The target was L-rhamnose mutarotase from Burkholderia orbicola, an enzyme that interconverts the anomers of the sugar rhamnose. The site combined nonpolar side chains from strands and helices with charged and polar residues on neighbouring loops.

Target sequence: METIAFRMHLHPGKRDEYRRRHDAIWPELADALRAAGISDYWIFLDDDTHHLFAVLKRPADHRIAQLAETDVMRRWWAYMADLMATGPDGRPVEKALEPMFHLE

Starting nanobody: QVQLQESGGGLVQAGGSLRLSCAASGSTDRINSMGWYRQAPGKEREFVAGITRSGSTDYADSVKGRFTISRDNDTVYLQMNSLKPEDTAVYYCAAEDKDSLSLAAGWSYWGQGTQVTVSS

Residues are numbered sequentially along each chain, not by an antibody scheme. Every structure and change in binding here was computed, and none was measured. Swaps were always made in the nanobody, and the residues they touched belonged to the target.

The first variant changed asparagine 32 to alanine in CDR1, where the asparagine hydrogen-bonded to His62. Per the model, binding moved downward relative to the starting design. No reliable pose emerged. Alanine has no amide, so the missing hydrogen bond may have mattered.

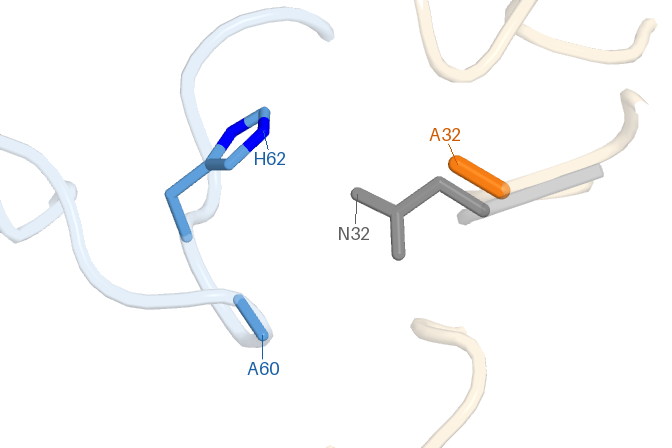
Asparagine 32 to alanine near Ala60 and His62, with the old side chain gray, the new one orange and target residues blue. The close-ups each come from a single predicted structure, whose polar contacts are dashed; the discussion ignores those that don't recur across predictions.

Next came serine 33 to tyrosine in CDR1 with glycine 106 to serine in CDR3. The serine had grazed His62 and Gln66, and the glycine Ala65 and Arg91. In this model, the pair appeared to leave the nanobody much worse at binding. Its position was uncertain, and either added bulk or lost backbone freedom could have been responsible.

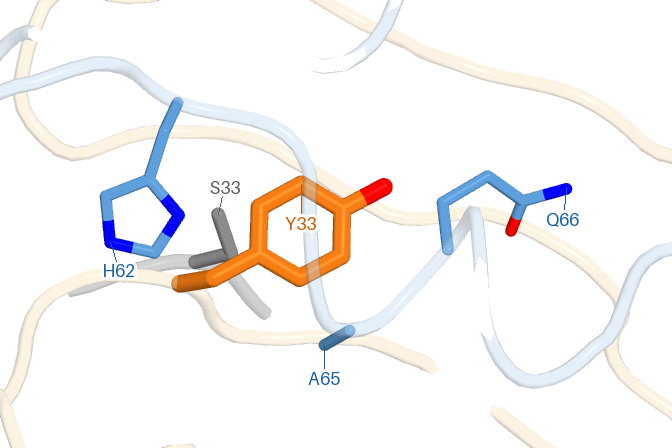
Serine 33 to tyrosine near His62, Ala65 and Gln66.

Threonine 57 to serine in CDR2 was paired with leucine 103 to tyrosine in CDR3. The threonine's backbone bonded to Arg63, while the leucine nestled among Phe6, Tyr41, Leu56 and Ile64, its backbone bonded to Glu94. This variant was predicted to bind less strongly, and the model could not place it firmly. Serine can keep a backbone bond, so suspicion fell on tyrosine's ring and hydroxyl in a greasy pocket.

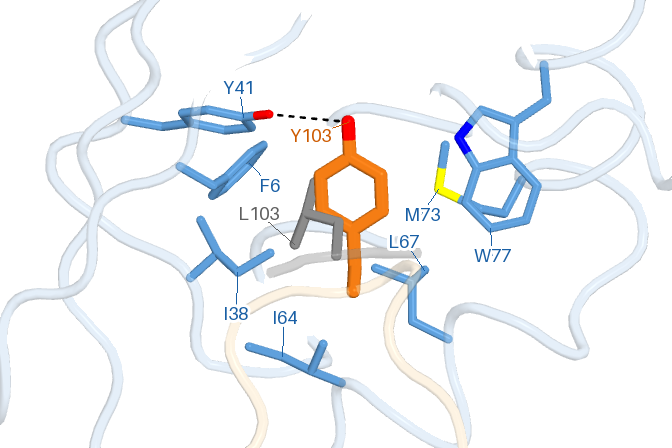
Leucine 103 to tyrosine among Phe6, Ile38, Tyr41, Ile64 and Trp77.

Arginine 53 to lysine altered a CDR2 residue that only brushed Asp61. Interaction with the target was predicted to be essentially unaffected. Lysine kept the charge and the same faint contact, but the swap was not carried forward.

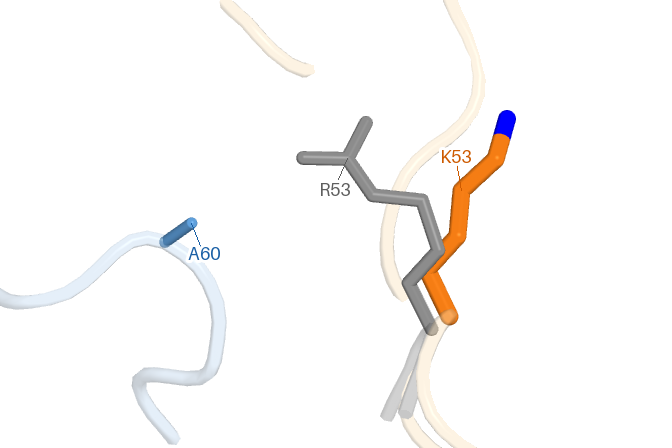
Arginine 53 to lysine near Ala60.

In CDR3, glutamate 96 to arginine accompanied alanine 104 to tyrosine. The glutamate rested on Ala65. The alanine lay against Trp77, Arg91 and Glu94, with backbone hydrogen bonds to the latter two. The modelled variant looked like a far worse binder than the running best, with no trustworthy pose. A ring may not have fitted in alanine's place, though the charge reversal was also suspect.

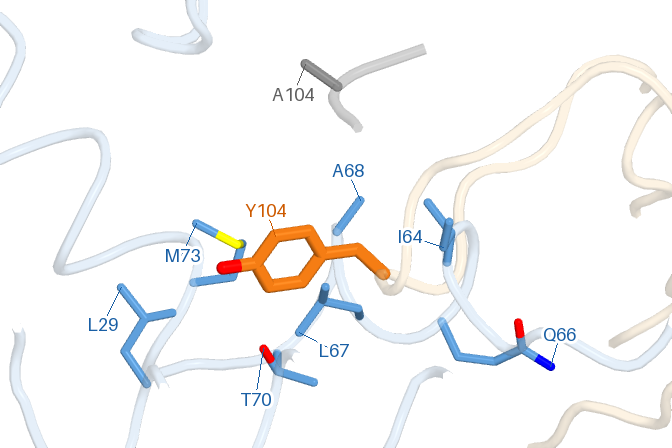
Alanine 104 to tyrosine, laid onto the earlier design's pose, near Ile64, Leu67 and Met73.

Serine 102 to threonine changed a CDR3 residue that touched Phe6 and Glu94 and hydrogen-bonded to the latter. Predicted binding rose, making this the running best. Threonine kept those contacts and also reached Ala96, presumably because its extra methyl group added packing without sacrificing the hydroxyl.

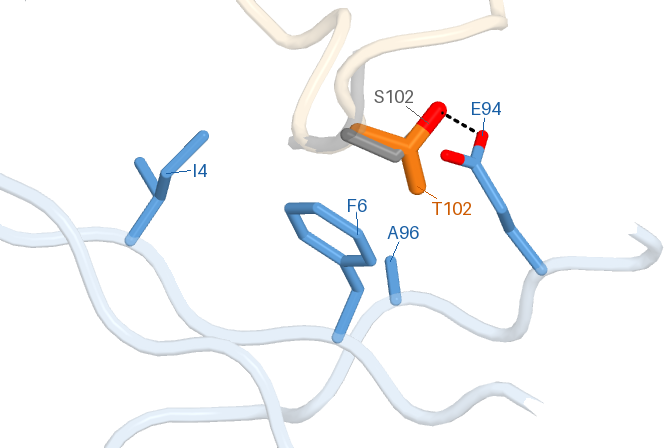
Serine 102 to threonine beside Phe6, Glu94 and Ala96.

Serine 54 to tyrosine in CDR2 was then combined with leucine 103 to tyrosine. The serine hydrogen-bonded to Asp61, and the leucine now lay against Phe6, Leu33 and Tyr41. In this model, the nanobody appeared much worse at binding and found no dependable pose. Tyr103 had again accompanied a decline, although disturbing the Asp61 bond could also have contributed.

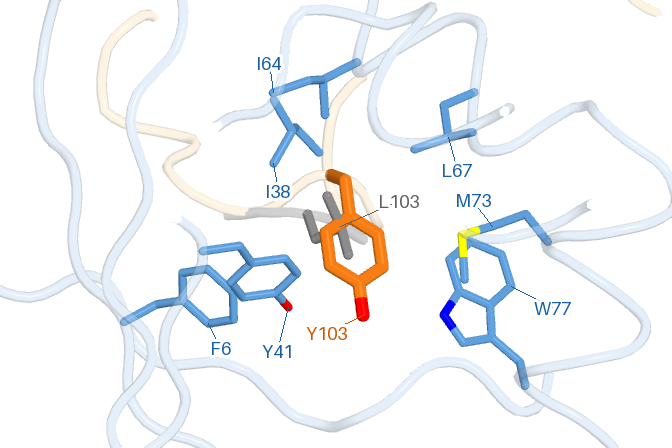
Leucine 103 to tyrosine near Phe6, Tyr41, Leu67 and Met73.

Another variant joined aspartate 58 to tyrosine in CDR2 with leucine 103 to isoleucine. The aspartate formed a salt bridge with Arg63, and the leucine sat in its pocket as before. This variant was predicted to bind more strongly, and it became the running best. Tyr58 lay against Arg63 and Gln66. Ile103 lost the backbone bond to Glu94 but contacted Phe6, Ile38, Tyr41, Leu56, Ile64 and Trp77. Broader packing plausibly outweighed the lost polar contacts, though neither swap was tested alone.

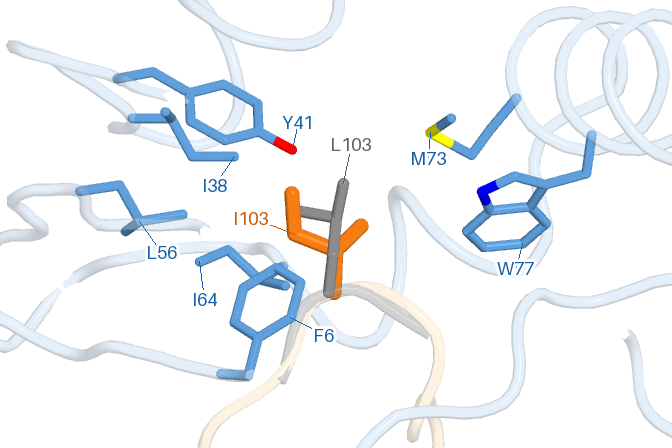
Leucine 103 to isoleucine among Phe6, Ile38, Tyr41, Leu56, Ile64 and Trp77.

Asparagine 32 to leucine came with serine 100 to tyrosine in CDR3. By now the asparagine only skimmed His62, while the serine's backbone bonded to the target's Arg58. Interaction was predicted to be strongly disfavoured. With no convincing pose, the contacts offered no explanation.

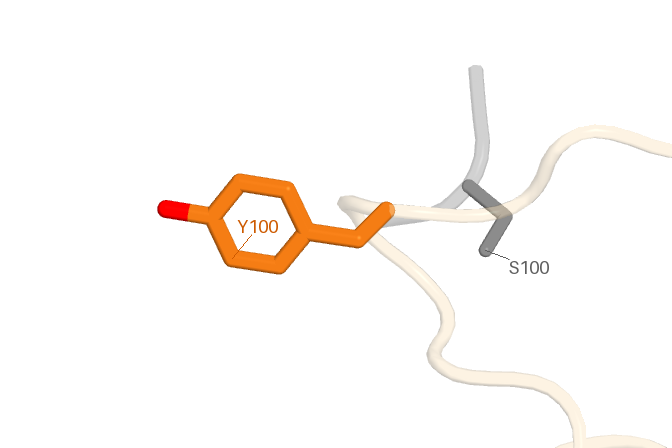
Serine 100 to tyrosine, laid onto the earlier design's pose, with no target residue close enough to draw.

Glutamate 96 to tryptophan and glycine 106 to isoleucine followed. The glutamate leaned on Ala65, and the glycine lightly touched Ala65, Ala68 and Arg91. The modelled variant looked like a far worse binder than the running best and could not be placed with confidence. Two much larger side chains may have crowded the same helix.

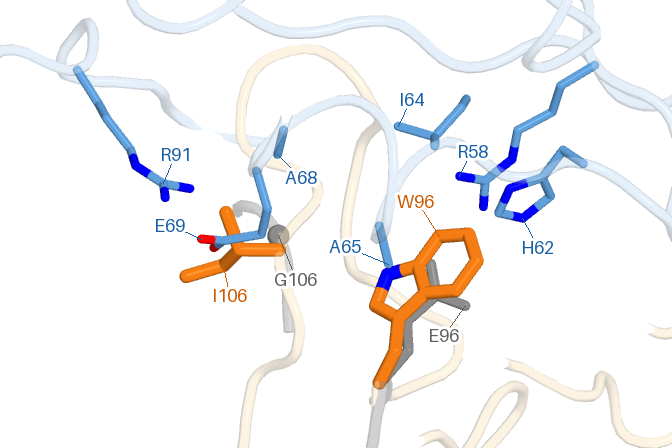
Glutamate 96 to tryptophan and glycine 106 to isoleucine, laid onto the earlier design's pose, near Ala65, Ala68 and Arg91.

Leucine 101 to lysine, at a CDR3 position touching Ala96, was paired with glycine 106 to proline, at that light contact with the helix. Per the model, binding moved neither up nor down, and the running best stayed. Lys101 reached Ile4 as well as Ala96, and Pro106 settled against Ala65 and Ala68. Elsewhere, the nanobody's Tyr37 and Ser56 gained hydrogen bonds while Thr52 lost its bond to Asp61, so gains and losses may have cancelled.

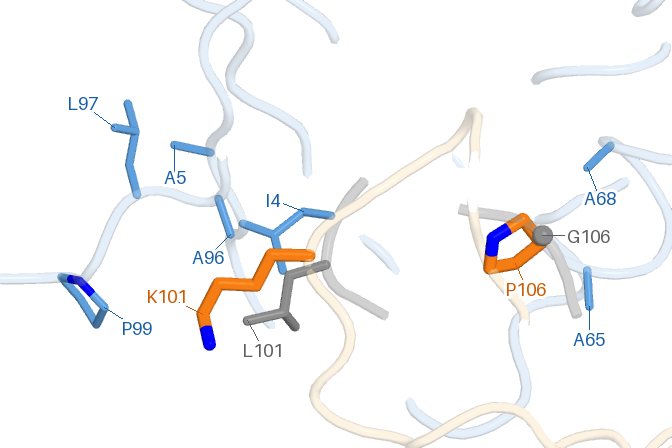
Leucine 101 to lysine and glycine 106 to proline near Ile4, Ala96, Ala65 and Ala68.

Leucine 101 to phenylalanine was tried alone, again replacing the residue against Ala96. In this model, it appeared to leave the nanobody worse at binding. The ring touched Ile4 instead of Ala96, apparently a poor trade in this design.

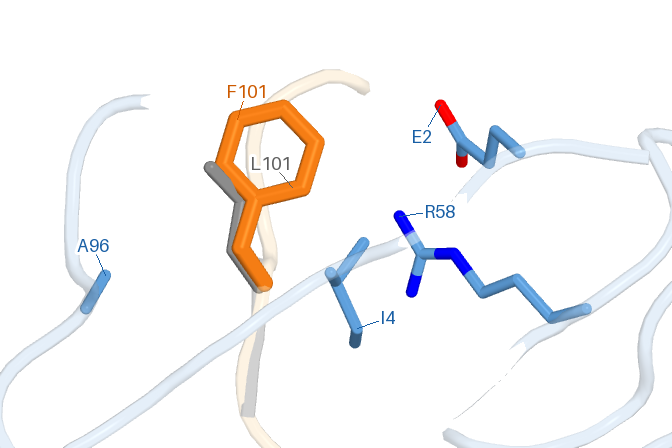
Leucine 101 to phenylalanine near Ile4 and Ala96.

Isoleucine 103 to phenylalanine altered the residue in the pocket lined by Phe6, Tyr41, Ile64 and Trp77. The variant was expected to bind far less strongly, and its pose was unresolved. Phenylalanine has no hydroxyl, so this result, alongside the tyrosine variants, suggested that the pocket suited branched aliphatic side chains better than rings.

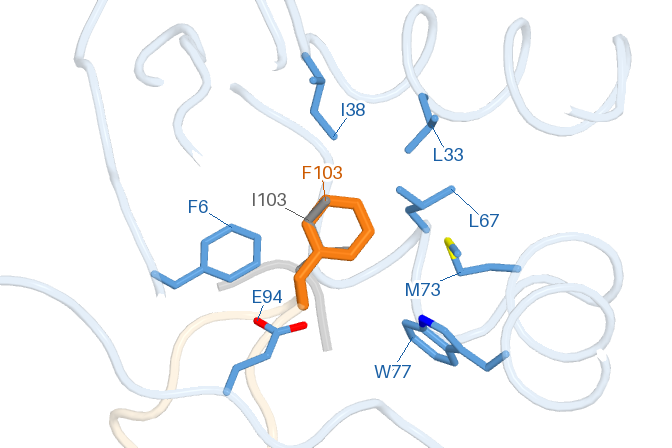
Isoleucine 103 to phenylalanine among Phe6, Leu33, Ile38 and Trp77.

Glycine 50 to aspartate put a side chain at a CDR2 position with no lasting target contact. Interaction was predicted to be favoured, and this became the running best. Asp50 formed a salt bridge with Arg63, likely restoring the charge pairing surrendered at position 58. The backbone of Ser54 also bonded to Asp61, while Tyr58 left Gln66.

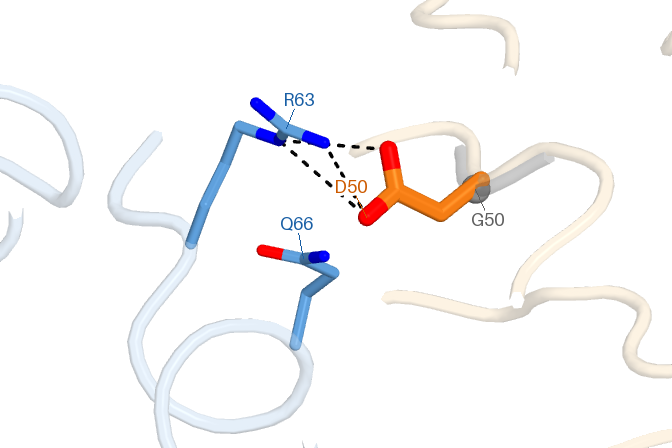
Glycine 50 to aspartate beside Arg63 and Gln66.

Threonine 102 to tryptophan was combined with tryptophan 107 to methionine in CDR3. The threonine touched Phe6, Glu94 and Ala96 and hydrogen-bonded to Glu94. The tryptophan covered Ala65, Gln66 and Glu69 and bonded to the backbone of Ala65. The modelled variant looked like a far worse binder than the running best. Both replacements kept their neighbours, but those hydrogen bonds vanished, as did bonds from Thr52 and the Ser54 backbone to Asp61. New bonds to Gln66, Glu69 and Glu94 apparently did not compensate.

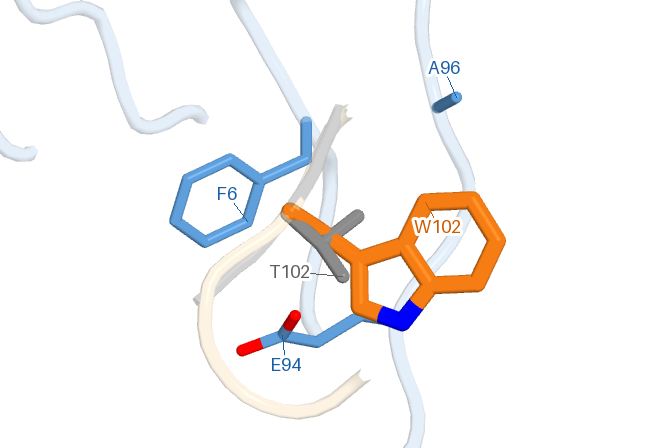
Threonine 102 to tryptophan beside Phe6, Glu94 and Ala96.

Leucine 101 to proline went with glycine 106 to threonine. The leucine still touched Ala96, and the glycine still grazed Ala65, Ala68 and Arg91. Per the model, binding fell sharply. Pro101 kept Ala96 and Thr106 met Arg91, but Ile103 lost Ile64 and Trp77 even as its backbone regained Glu94. The swaps may have reshaped the loop and loosened its hold on the pocket.

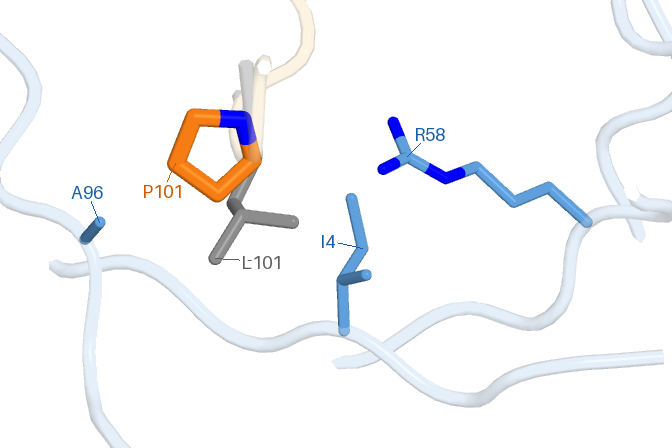
Leucine 101 to proline near Ile4, Arg58 and Ala96.

Glutamate 96 to leucine was paired with leucine 101 to phenylalanine, replacing the residues against Ala65 and Ala96 respectively. In this model, the nanobody appeared better at binding, and both swaps were kept. Leu96 stayed on Ala65, Phe101 shifted to Ile4, and Ile103 regained its backbone bond to Glu94 while losing Ile38. Since Phe101 alone had lowered predicted binding, a nonpolar partner for Ala65 was a plausible source of the gain. However, Leu96 was never tested alone, and Asp50 had arrived in between.

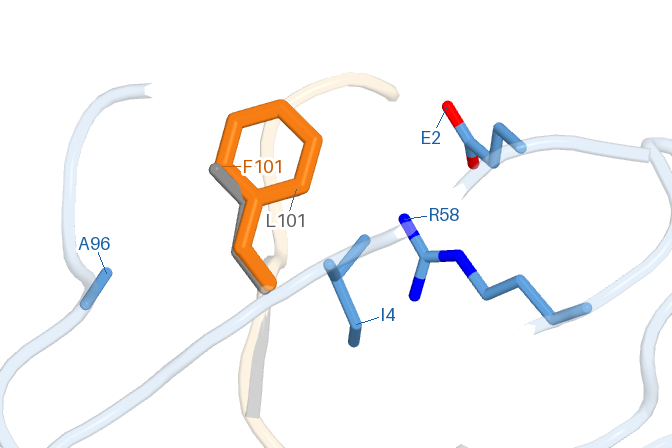
Leucine 101 to phenylalanine near Glu2, Ile4, Arg58 and Ala96.

That variant was the overall best, carrying Asp50, Tyr58, Leu96, Phe101, Thr102 and Ile103. It had a confidently modelled interface and was predicted to bind far better than the start.

Final nanobody: QVQLQESGGGLVQAGGSLRLSCAASGSTDRINSMGWYRQAPGKEREFVADITRSGSTYYADSVKGRFTISRDNDTVYLQMNSLKPEDTAVYYCAALDKDSFTIAAGWSYWGQGTQVTVSS

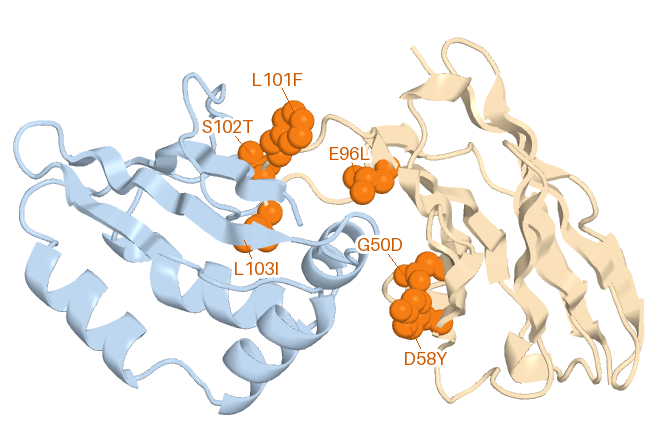
The final complex, with the target pale blue, the nanobody pale orange and the changed side chains as orange spheres.

For this target, the predictions favoured a CDR3 anchored by a branched aliphatic residue at 103, in the pocket of Phe6, Tyr41, Leu56, Ile64 and Trp77. Beside it, they favoured threonine at 102 for packing and hydrogen bonding, and a small Ala104 with its backbone bonded to Arg91 and Glu94. Leu96 and Trp107 covered Ala65, while the evidence for phenylalanine at 101 was mixed.

In CDR2, the predictions favoured an acid at 50 facing Arg63, with Tyr58 alongside and the hydroxyl-bearing Thr52 and Ser54 bonded to Asp61. The framework added salt bridges from Glu44 to the target's Arg74 and from Arg45 to its Glu69. The clearest thing to avoid was an aromatic ring at 103. Bulky residues at 102 or 104, and serine, threonine or isoleucine at 106, also accompanied large predicted losses, though only in paired swaps.